Mutating a helical minibinder against an exonuclease subunit

A lone arginine stands out at the binding site on the exodeoxyribonuclease 7 small subunit from Coprococcus, the only positive side chain on a mostly hydrophobic and acidic surface. This protein is our target, and facing it is a minibinder of 88 residues. All structures and outcomes here are computed, with a prediction rather than an experiment deciding each result.

Target sequence: MAEDTQNMDTADTLQDVSIEEALARLDEIAAALENTDTGLKESMELYSEGVQLINRCRNYLCDVEKEMITLSGQEEA

Starting binder sequence: MNKIAKVTRELMGMIDKMANIVEKAGKGEITAKEILEETEKITENIEKQISETLPEEDEEDRKAKEFFLKMAKIIIIILLRIALKLAS

Backbone model:
């Protein structure tokens, strides 16, 4: 039920393996882009992947917001 | 509204602002100096917004704050580096 989702466990429970992988990959991409050995072509591919992963993070945040609004409406009703 | 919904909206707004900077950098419409200045303001603002919305009154707020701050930091770093590379 929704009340538990506002706790610490809520953050862990809502953790998607996909979102954690996206953040870990973004961290790797940031490190790779800072590396001067990364060529221009590889850098552009990393930028594209990074943008895609950030869009996934934004979509995840949108879903979290919708879930929190839904829980608030259930409480009021 | 609840704190999580508010912080989530603030973070999406930050992402949109950074994405706009990257877009301008790719079009040659913003300089590296401007990218650094705007990014610093965005970073300070989002850190302040998250801290004010989740003031660590209990363990749940502390964990949520850590999660959102880490996500914000990672996203800002990536988009900043992309923007600077495009502007260079």
């Amino acid at each position: 039920m929704a009340e538990d989702t506002q706790n610490m466990d809520t953050a862990d429970t809502l953790q998607d393996v996909s979102i954690e992988e996206a953040l870990a990959r973004l961290d790797e991409i940031a490190a790779a882009l800072e590396n001067t050995d990364t060529g221009l072509k590889e850098s552009m591919e990393l930028y594209s992947e990074g943008v895609q992963l950030i869009n996934r993070c934004r979509n995840y945040l949108c879903d979290v917001e919708k879930e929190m609004i839904t829980l608030s409406g259930q409480e009021e009703a | 509204m609840n704190k999580i919904a508010k912080v989530t909206r603030e973070l999406m707004g930050m992402i949109d602002k950074m994405a706009n900077i990257v877009e301008k950098a790719g079009k040659g419409e913003i300089t590296a100096k401007e990218i650094l200045e705007e990014t610093e303001k965005i970073t300070e603002n989002i850190e302040k917004q998250i801290s004010e919305t989740l003031p660590e009154e209990d363990e749940e707020d502390r964990k949520a704050k850590e999660f959102f701050l880490k996500m914000a930091k990672i996203i800002i770093i990536i988009l900043l580096r992309i923007a600077l590379k495009l502007a260079s």

The binder's first helix lies along the target from Arg58 to Met68, while its third helix covers residues including the target's Leu26, Glu34, Tyr47 and Ile54. Each trial alters the current lead, the best design so far, and is judged against it.

Q: Is Thr8Pro predicted to be a gain-of-affinity mutation?

A: No, it reduces predicted affinity. Thr8, in the binder's first helix, rests against the target's Leu61 and Glu65, and the proline variant has no reliable bound position. Proline lacks a backbone amide hydrogen and can strain a helix, which may be a cost in this particular sequence.

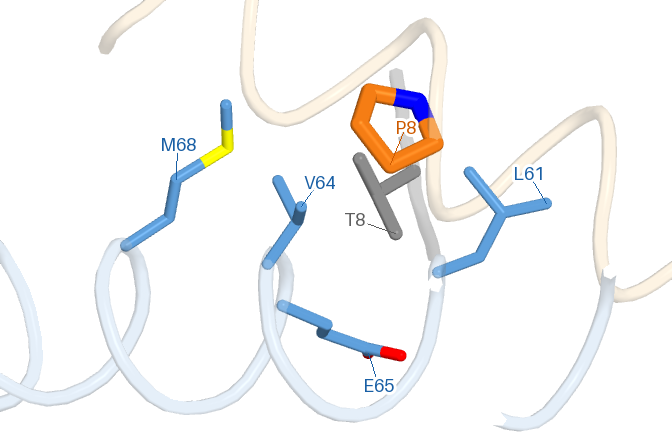
Thr8Pro, with the old side chain in gray, the new one in orange, and the target's Leu61, Val64, Glu65 and Met68 in blue. Only one of the repeated predictions is pictured each time, with dashes for its possible hydrogen bonds; the text counts only contacts that most of the models share.

Q: What is the net effect on binding when the current lead is given Asp16Trp?

A: A net loss in predicted binding. Asp16, also in the first helix, forms a salt bridge with the target's Arg58. Tryptophan is bulky and neutral, so it cannot supply that charge pairing, a likely reason why the variant is not placed with confidence.

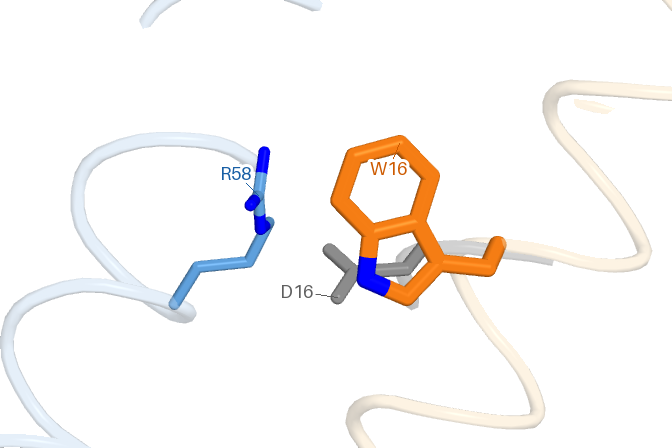
Asp16Trp beside the target's Arg58.

Q: Does Glu60Thr compromise recognition of the target?

A: Yes, modelled recognition is compromised. The binder's Glu60, in the third helix, has no consistent partner on the target, and the variant's placement is uncertain. Threonine is less comfortable in helices than glutamate, but the contacts do not explain the result.

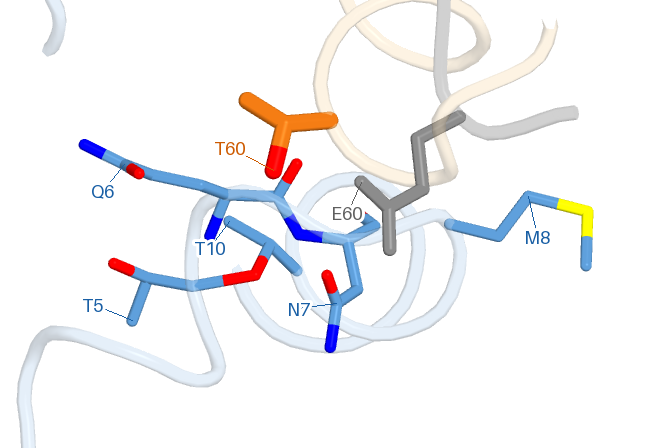
The Glu60Thr variant laid onto the earlier design's pose, near the target's Thr5, Gln6, Asn7, Met8 and Thr10.

Q: How does predicted affinity change with Glu59Trp?

A: It falls. Like its neighbour in the third helix, the binder's Glu59 makes no lasting contact with the target. Exchanging its charge for a large aromatic ring leaves the complex poorly defined, with no lost contact to account for it.

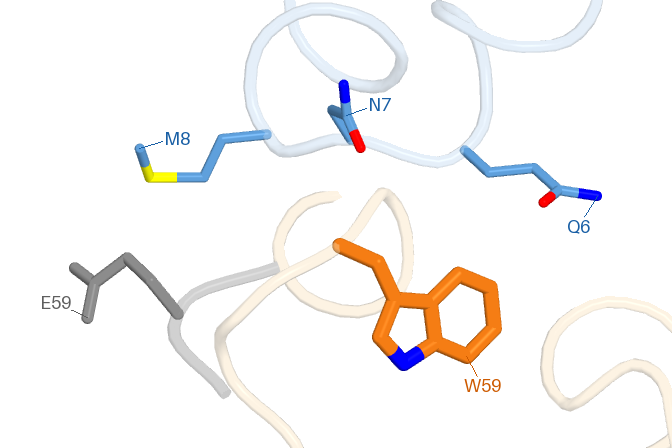
The Glu59Trp variant overlaid on the earlier design's pose, with the target's Gln6, Asn7 and Met8.

Q: Do Glu60Tyr and Ile74Met together bring a gain in affinity?

A: No, they reduce predicted affinity, and the starting design remains the current lead. Both positions are in the binder's third helix, but only Ile74 has a steady partner, the target's Leu26. A flexible methionine may fit there less well than a branched isoleucine, although neither mutation can be singled out and the variant's pose is unreliable.

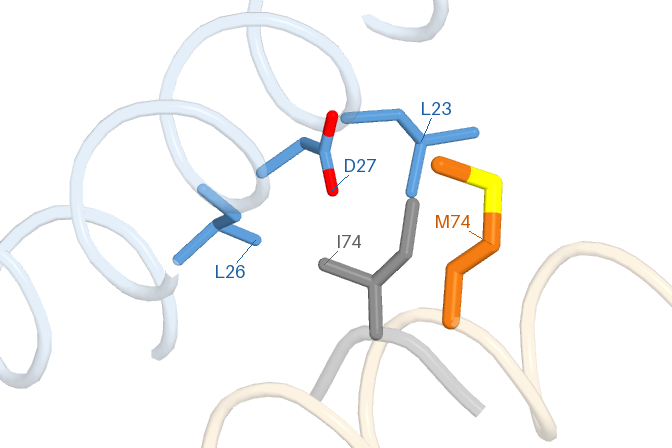
Ile74Met with the target's Leu23, Leu26 and Asp27.

Q: What is the net effect of Arg81Leu on binding?

A: A net gain in predicted binding, and this variant becomes the current lead. Arg81, in the binder's third helix, lies against the target's Glu34 and forms a salt bridge with it. Leucine gives up the bridge but still touches Glu34 and also reaches the target's Leu33.

Elsewhere, the binder's Met12 picks up the target's Glu65, and its Ile74 meets the target's Asp27. A reasonable inference is that compact hydrophobic packing is worth more at position 81 than the charge pair.

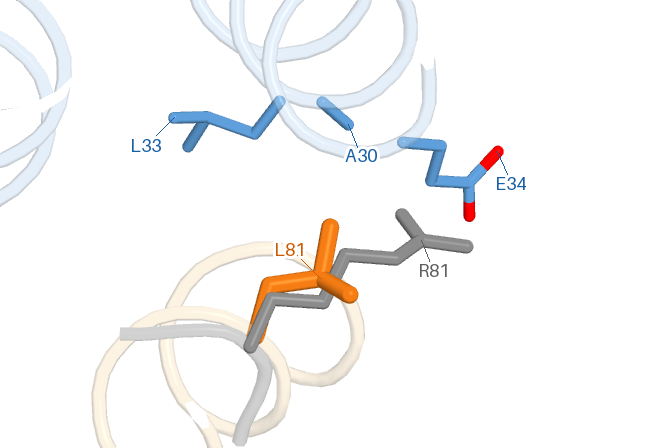
Arg81Leu with the target's Ala30, Leu33 and Glu34.

Q: Does Met12Trp compromise recognition of the target?

A: Yes, predicted recognition suffers badly. From the first helix, Met12 nestles among the target's Leu61, Cys62 and Glu65. Methionine can bend to follow such a surface, whereas tryptophan's rigid rings probably cannot, and no convincing complex emerges.

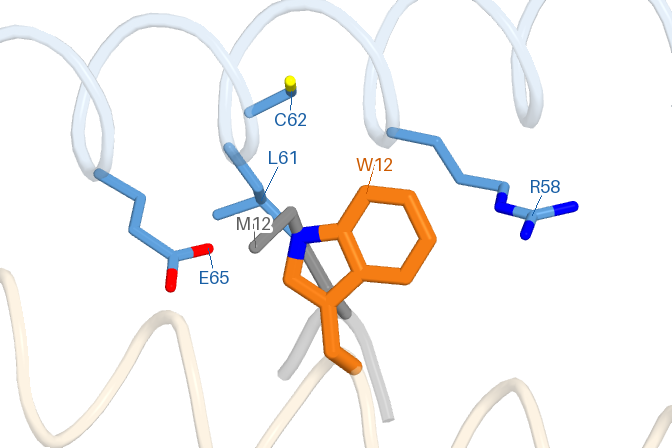
Met12Trp among the target's Arg58, Leu61, Cys62 and Glu65.

Q: What happens to predicted affinity with Asp16Tyr?

A: It falls. Tyrosine can form hydrogen bonds, but it lacks the negative charge that pairs the binder's Asp16 with the target's Arg58. As with tryptophan here, the binding pose becomes uncertain, suggesting that an aromatic ring is a poor substitute for the salt bridge.

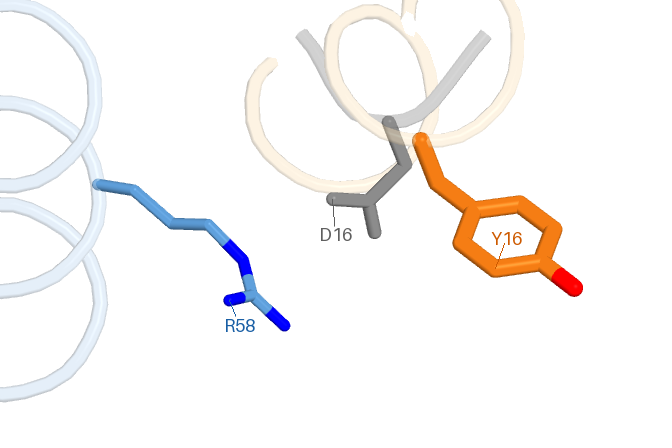
Asp16Tyr beside the target's Arg58.

Q: Is Thr8Met with Asp16Gln a gain-of-affinity combination?

A: No, it sharply reduces predicted affinity, and the variant cannot be placed reliably. In the first helix, a longer side chain replaces the threonine next to the target's Leu61 and Glu65, while a neutral amide replaces the acid facing the target's Arg58. Losing that charge is a plausible cause, but crowding by methionine could also contribute.

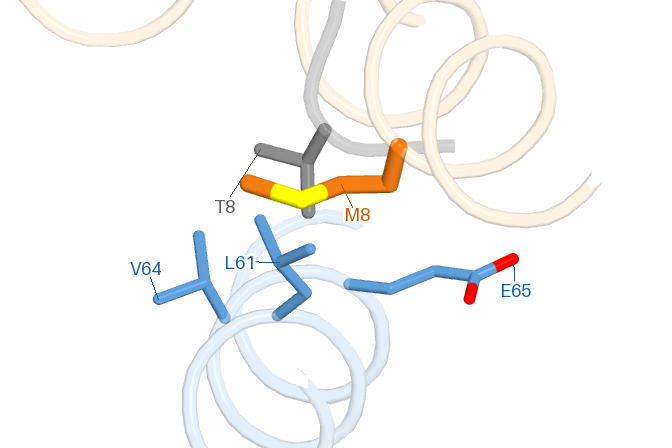
Thr8Met with the target's Leu61, Val64 and Glu65.

Q: What is the net effect of combining Lys6Tyr and Met12Trp?

A: A net loss in computed binding. Lys6, in the binder's first helix, has no regular contact with the target, while Met12 sits against the target's Leu61, Cys62 and Glu65. The variant has no dependable pose. Tryptophan is the likelier culprit, since it is unfavorable alone, and the contacts do not say why this pair loses less.

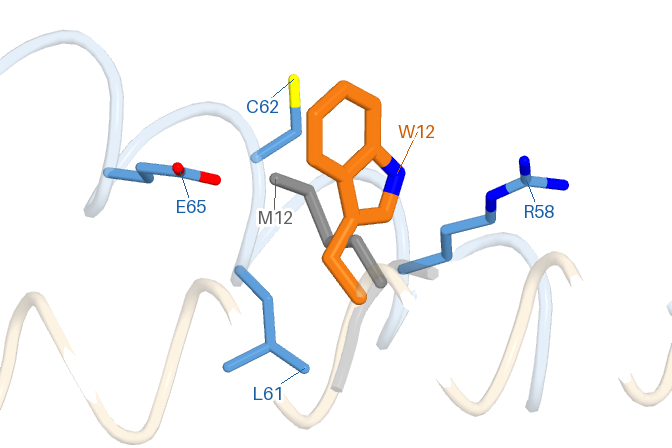
Met12Trp facing the target's Arg58, Leu61, Cys62 and Glu65.

Q: Does Ile77Arg compromise recognition of the target?

A: No, predicted recognition improves greatly, and Arg77 joins Leu81 in the current lead. Ile77, in the third helix, only grazes the target's Ala30 and Glu34. Arginine lies across Ala30 and forms salt bridges with the target's Asp27 and Glu34.

Those acids flank the small alanine along one face of a target helix, an arrangement that appears well suited to a long, positively charged side chain. The gain comes even though the binder's Ala5 loses touch with the target's Met68, and its Thr8 with the target's Glu65.

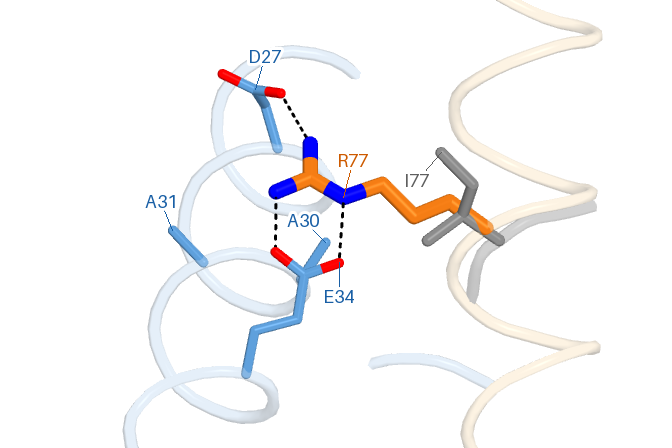
Ile77Arg with the target's Asp27, Ala30, Ala31 and Glu34.

Q: How does predicted affinity respond to Phe67Leu with Arg77Gln?

A: It falls. In the binder's third helix, Phe67 leans on the target's Tyr60, whereas the smaller leucine only brushes that ring and the target's Leu23. Gln77 keeps the contact with the target's Ala30 and hydrogen bonds to its Glu34, but the salt bridges are gone. Thinner packing, lost charge or both may be responsible.

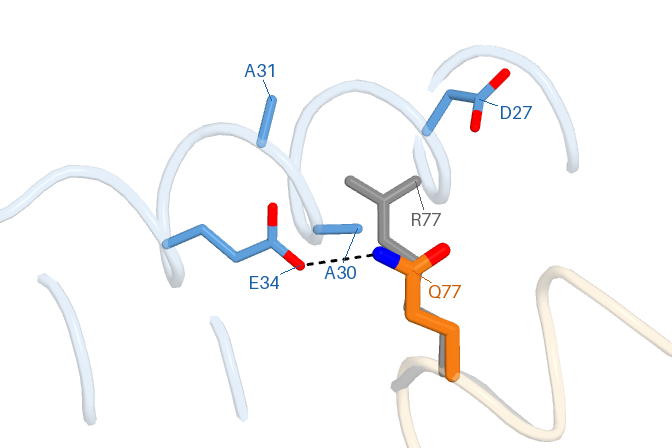
Arg77Gln with the target's Asp27, Ala30, Ala31 and Glu34.

Q: Is Ile74Met on its own a gain-of-affinity mutation?

A: No, predicted affinity drops steeply. In the current lead, Ile74 meets the target's Leu23 and Leu26. Methionine keeps Leu26 but trades Leu23 for the target's Asp27, probably a poorer neighbour for a nonpolar side chain. The binder's Thr8 also shifts from the target's Val64 to Glu65, and its Ile78 gains the target's Gly50, so the effect may extend beyond the mutated position.

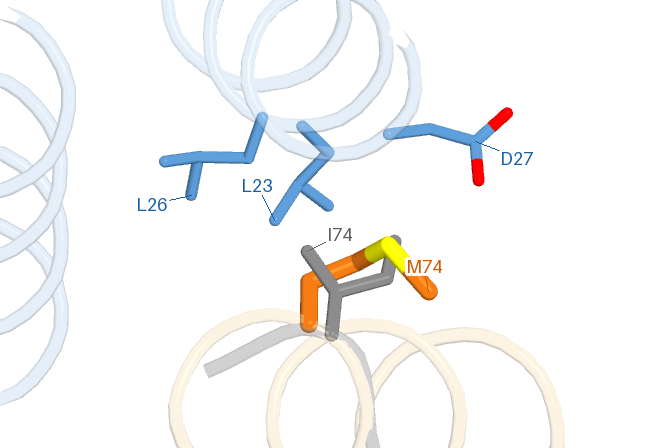
Ile74Met beside the target's Leu23, Leu26 and Asp27.

Q: What is the net effect on binding of Met12Trp with Arg77Lys?

A: A large net loss in predicted binding. The binder's Met12 now spans the target's Arg58, Leu61, Cys62 and Glu65, of which tryptophan retains only Arg58. Lys77 still covers the target's Ala30 and pairs with its Glu34, but lacks arginine's bridge to Asp27. The binder's Thr8 also loses the target's Val64. Both mutations shed contacts, so the loss cannot be assigned to just one.

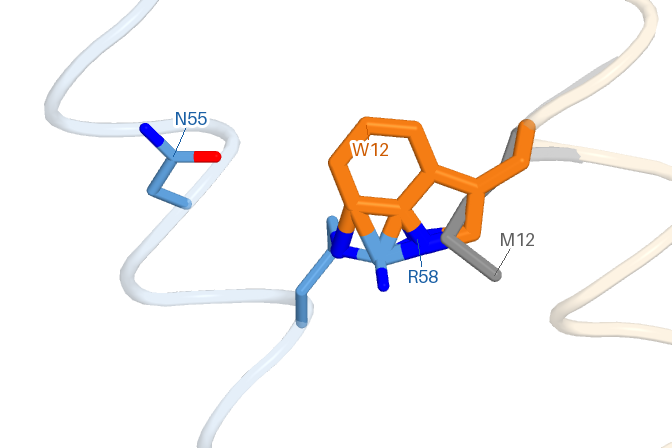
Met12Trp, with the old binder laid onto the new pose, near the target's Asn55 and Arg58.

Q: Does Met1Ser compromise recognition of the target?

A: No, modelled recognition improves, and Ser1 is carried forward in the current lead. This mutation puts a small polar residue in the loop at the start of the binder. Neither methionine nor serine holds a contact with the target there, so the interface offers no explanation.

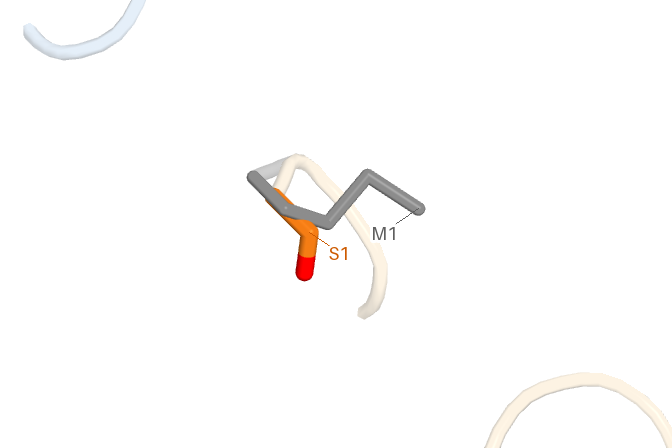
Met1Ser, with no target residue close enough to be drawn.

Q: What change in predicted affinity follows from Lys85Val?

A: Predicted affinity falls. Lys85, near the end of the binder's third helix, lies against the target's Tyr47, and so does valine. The contacts therefore leave the result unexplained, though a short, branched side chain may cover the ring less well or be less suited to the helix.

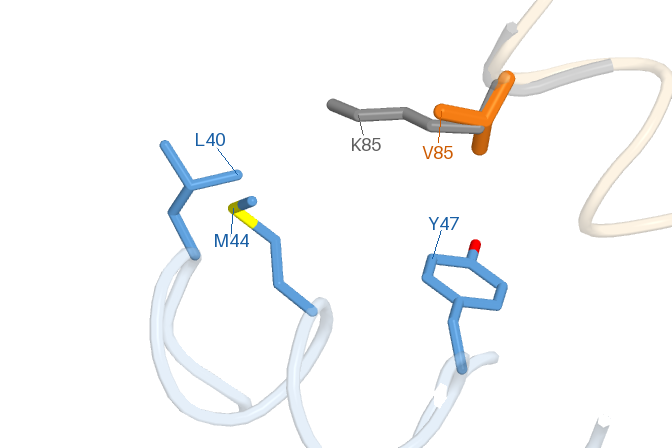
Lys85Val with the target's Leu40, Met44 and Tyr47.

Q: Is Asp16Trp a gain-of-affinity mutation in the current lead?

A: No, it reduces predicted affinity here too. This time the modelled complex shows the salt bridge to the target's Arg58 disappearing, with tryptophan finding no steady partner. The binder's Met12 loses Arg58 as well, and its Thr8 moves from the target's Val64 to Glu65. New contacts from the binder's Ile75 and Ile78 to the target's Cys57 and Leu26, respectively, apparently do not compensate.

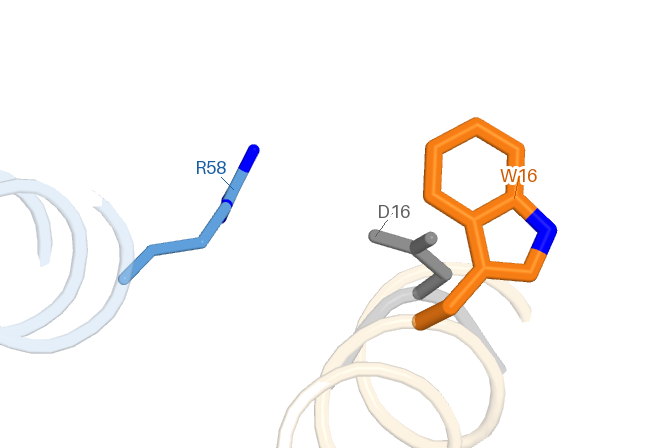
Asp16Trp and the target's Arg58.

Q: What is the net effect on binding of Thr8Pro with Ile82Arg?

A: A net gain in predicted binding, and both mutations are kept. In the first helix, Thr8 touches the target's Leu61 and Val64, and proline extends that patch to Glu65 and Met68. In the third helix, Arg82 rests on the target's Tyr47 as isoleucine does, while the binder's Lys85 leaves that ring. The binder's Met71 and Ile75 gain the target's Cys57, and its Ile78 gains the target's Leu26.

Thr8Pro alone is unfavorable in the starting design, so its effect may depend on the surrounding sequence, or Arg82 may supply the benefit. No trial separates the two in this background.

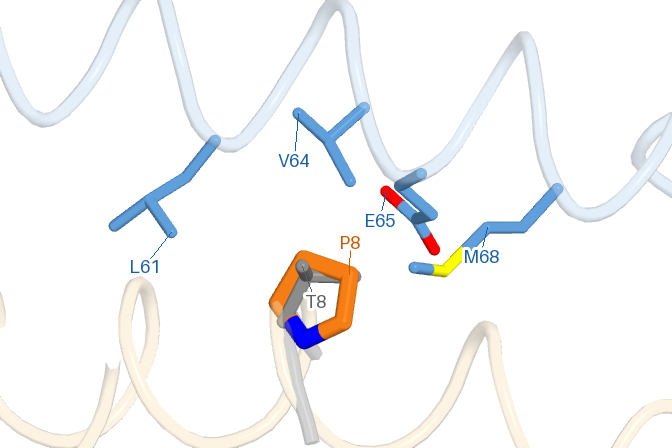
Thr8Pro with the target's Leu61, Val64, Glu65 and Met68.

The best design overall carries Met1Ser, Thr8Pro, Ile77Arg, Arg81Leu and Ile82Arg. Its predicted binding is far better than that of the start, and its interface is modelled with confidence.

Final binder sequence: SNKIAKVPRELMGMIDKMANIVEKAGKGEITAKEILEETEKITENIEKQISETLPEEDEEDRKAKEFFLKMAKIIIRILLLRALKLAS

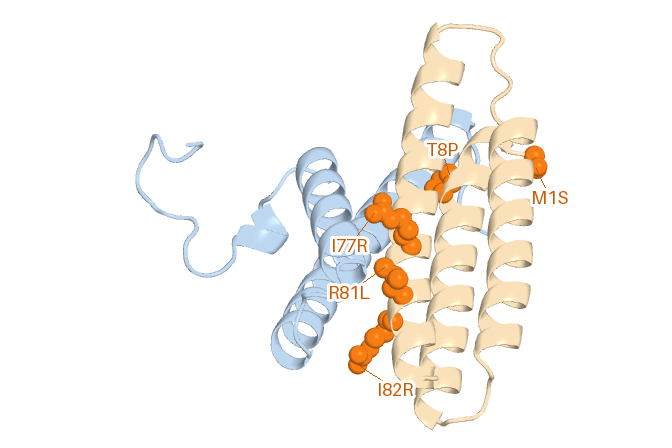
The whole final complex, with the target in pale blue, the binder in pale orange, and the side chains that differ from the start as orange spheres.

Against this target, the predictions favor a hydrophobic centre with matched charges around it. The binder's Phe67, Phe68, Met71, Ile74, Ile75, Ile78 and Leu79 cover a surface that includes the target's Leu23, Leu26, Ile54, Tyr60 and Leu61, though most of those binder positions go untested. On the binder's third helix, the preferred choices are isoleucine at 74, leucine at 81, and arginine at 77 to reach the target's Asp27 and Glu34. On the first, they are a flexible methionine at 12 and an aspartate at 16, opposite the target's Arg58. The binder's Pro8 and Arg82 are supported only as a pair, and Ser1 is favored without a visible contact.

The predictions argue against tryptophan at binder position 12, aromatic residues at 16, methionine at 74 and valine at 85. They also disfavor the replacements tried for the binder's Glu59 and Glu60, and the paired mutations that give up Arg77. The favored binder keeps its nonpolar side chains closely fitted and meets the target's Asp27, Glu34 and Arg58 with opposite charges.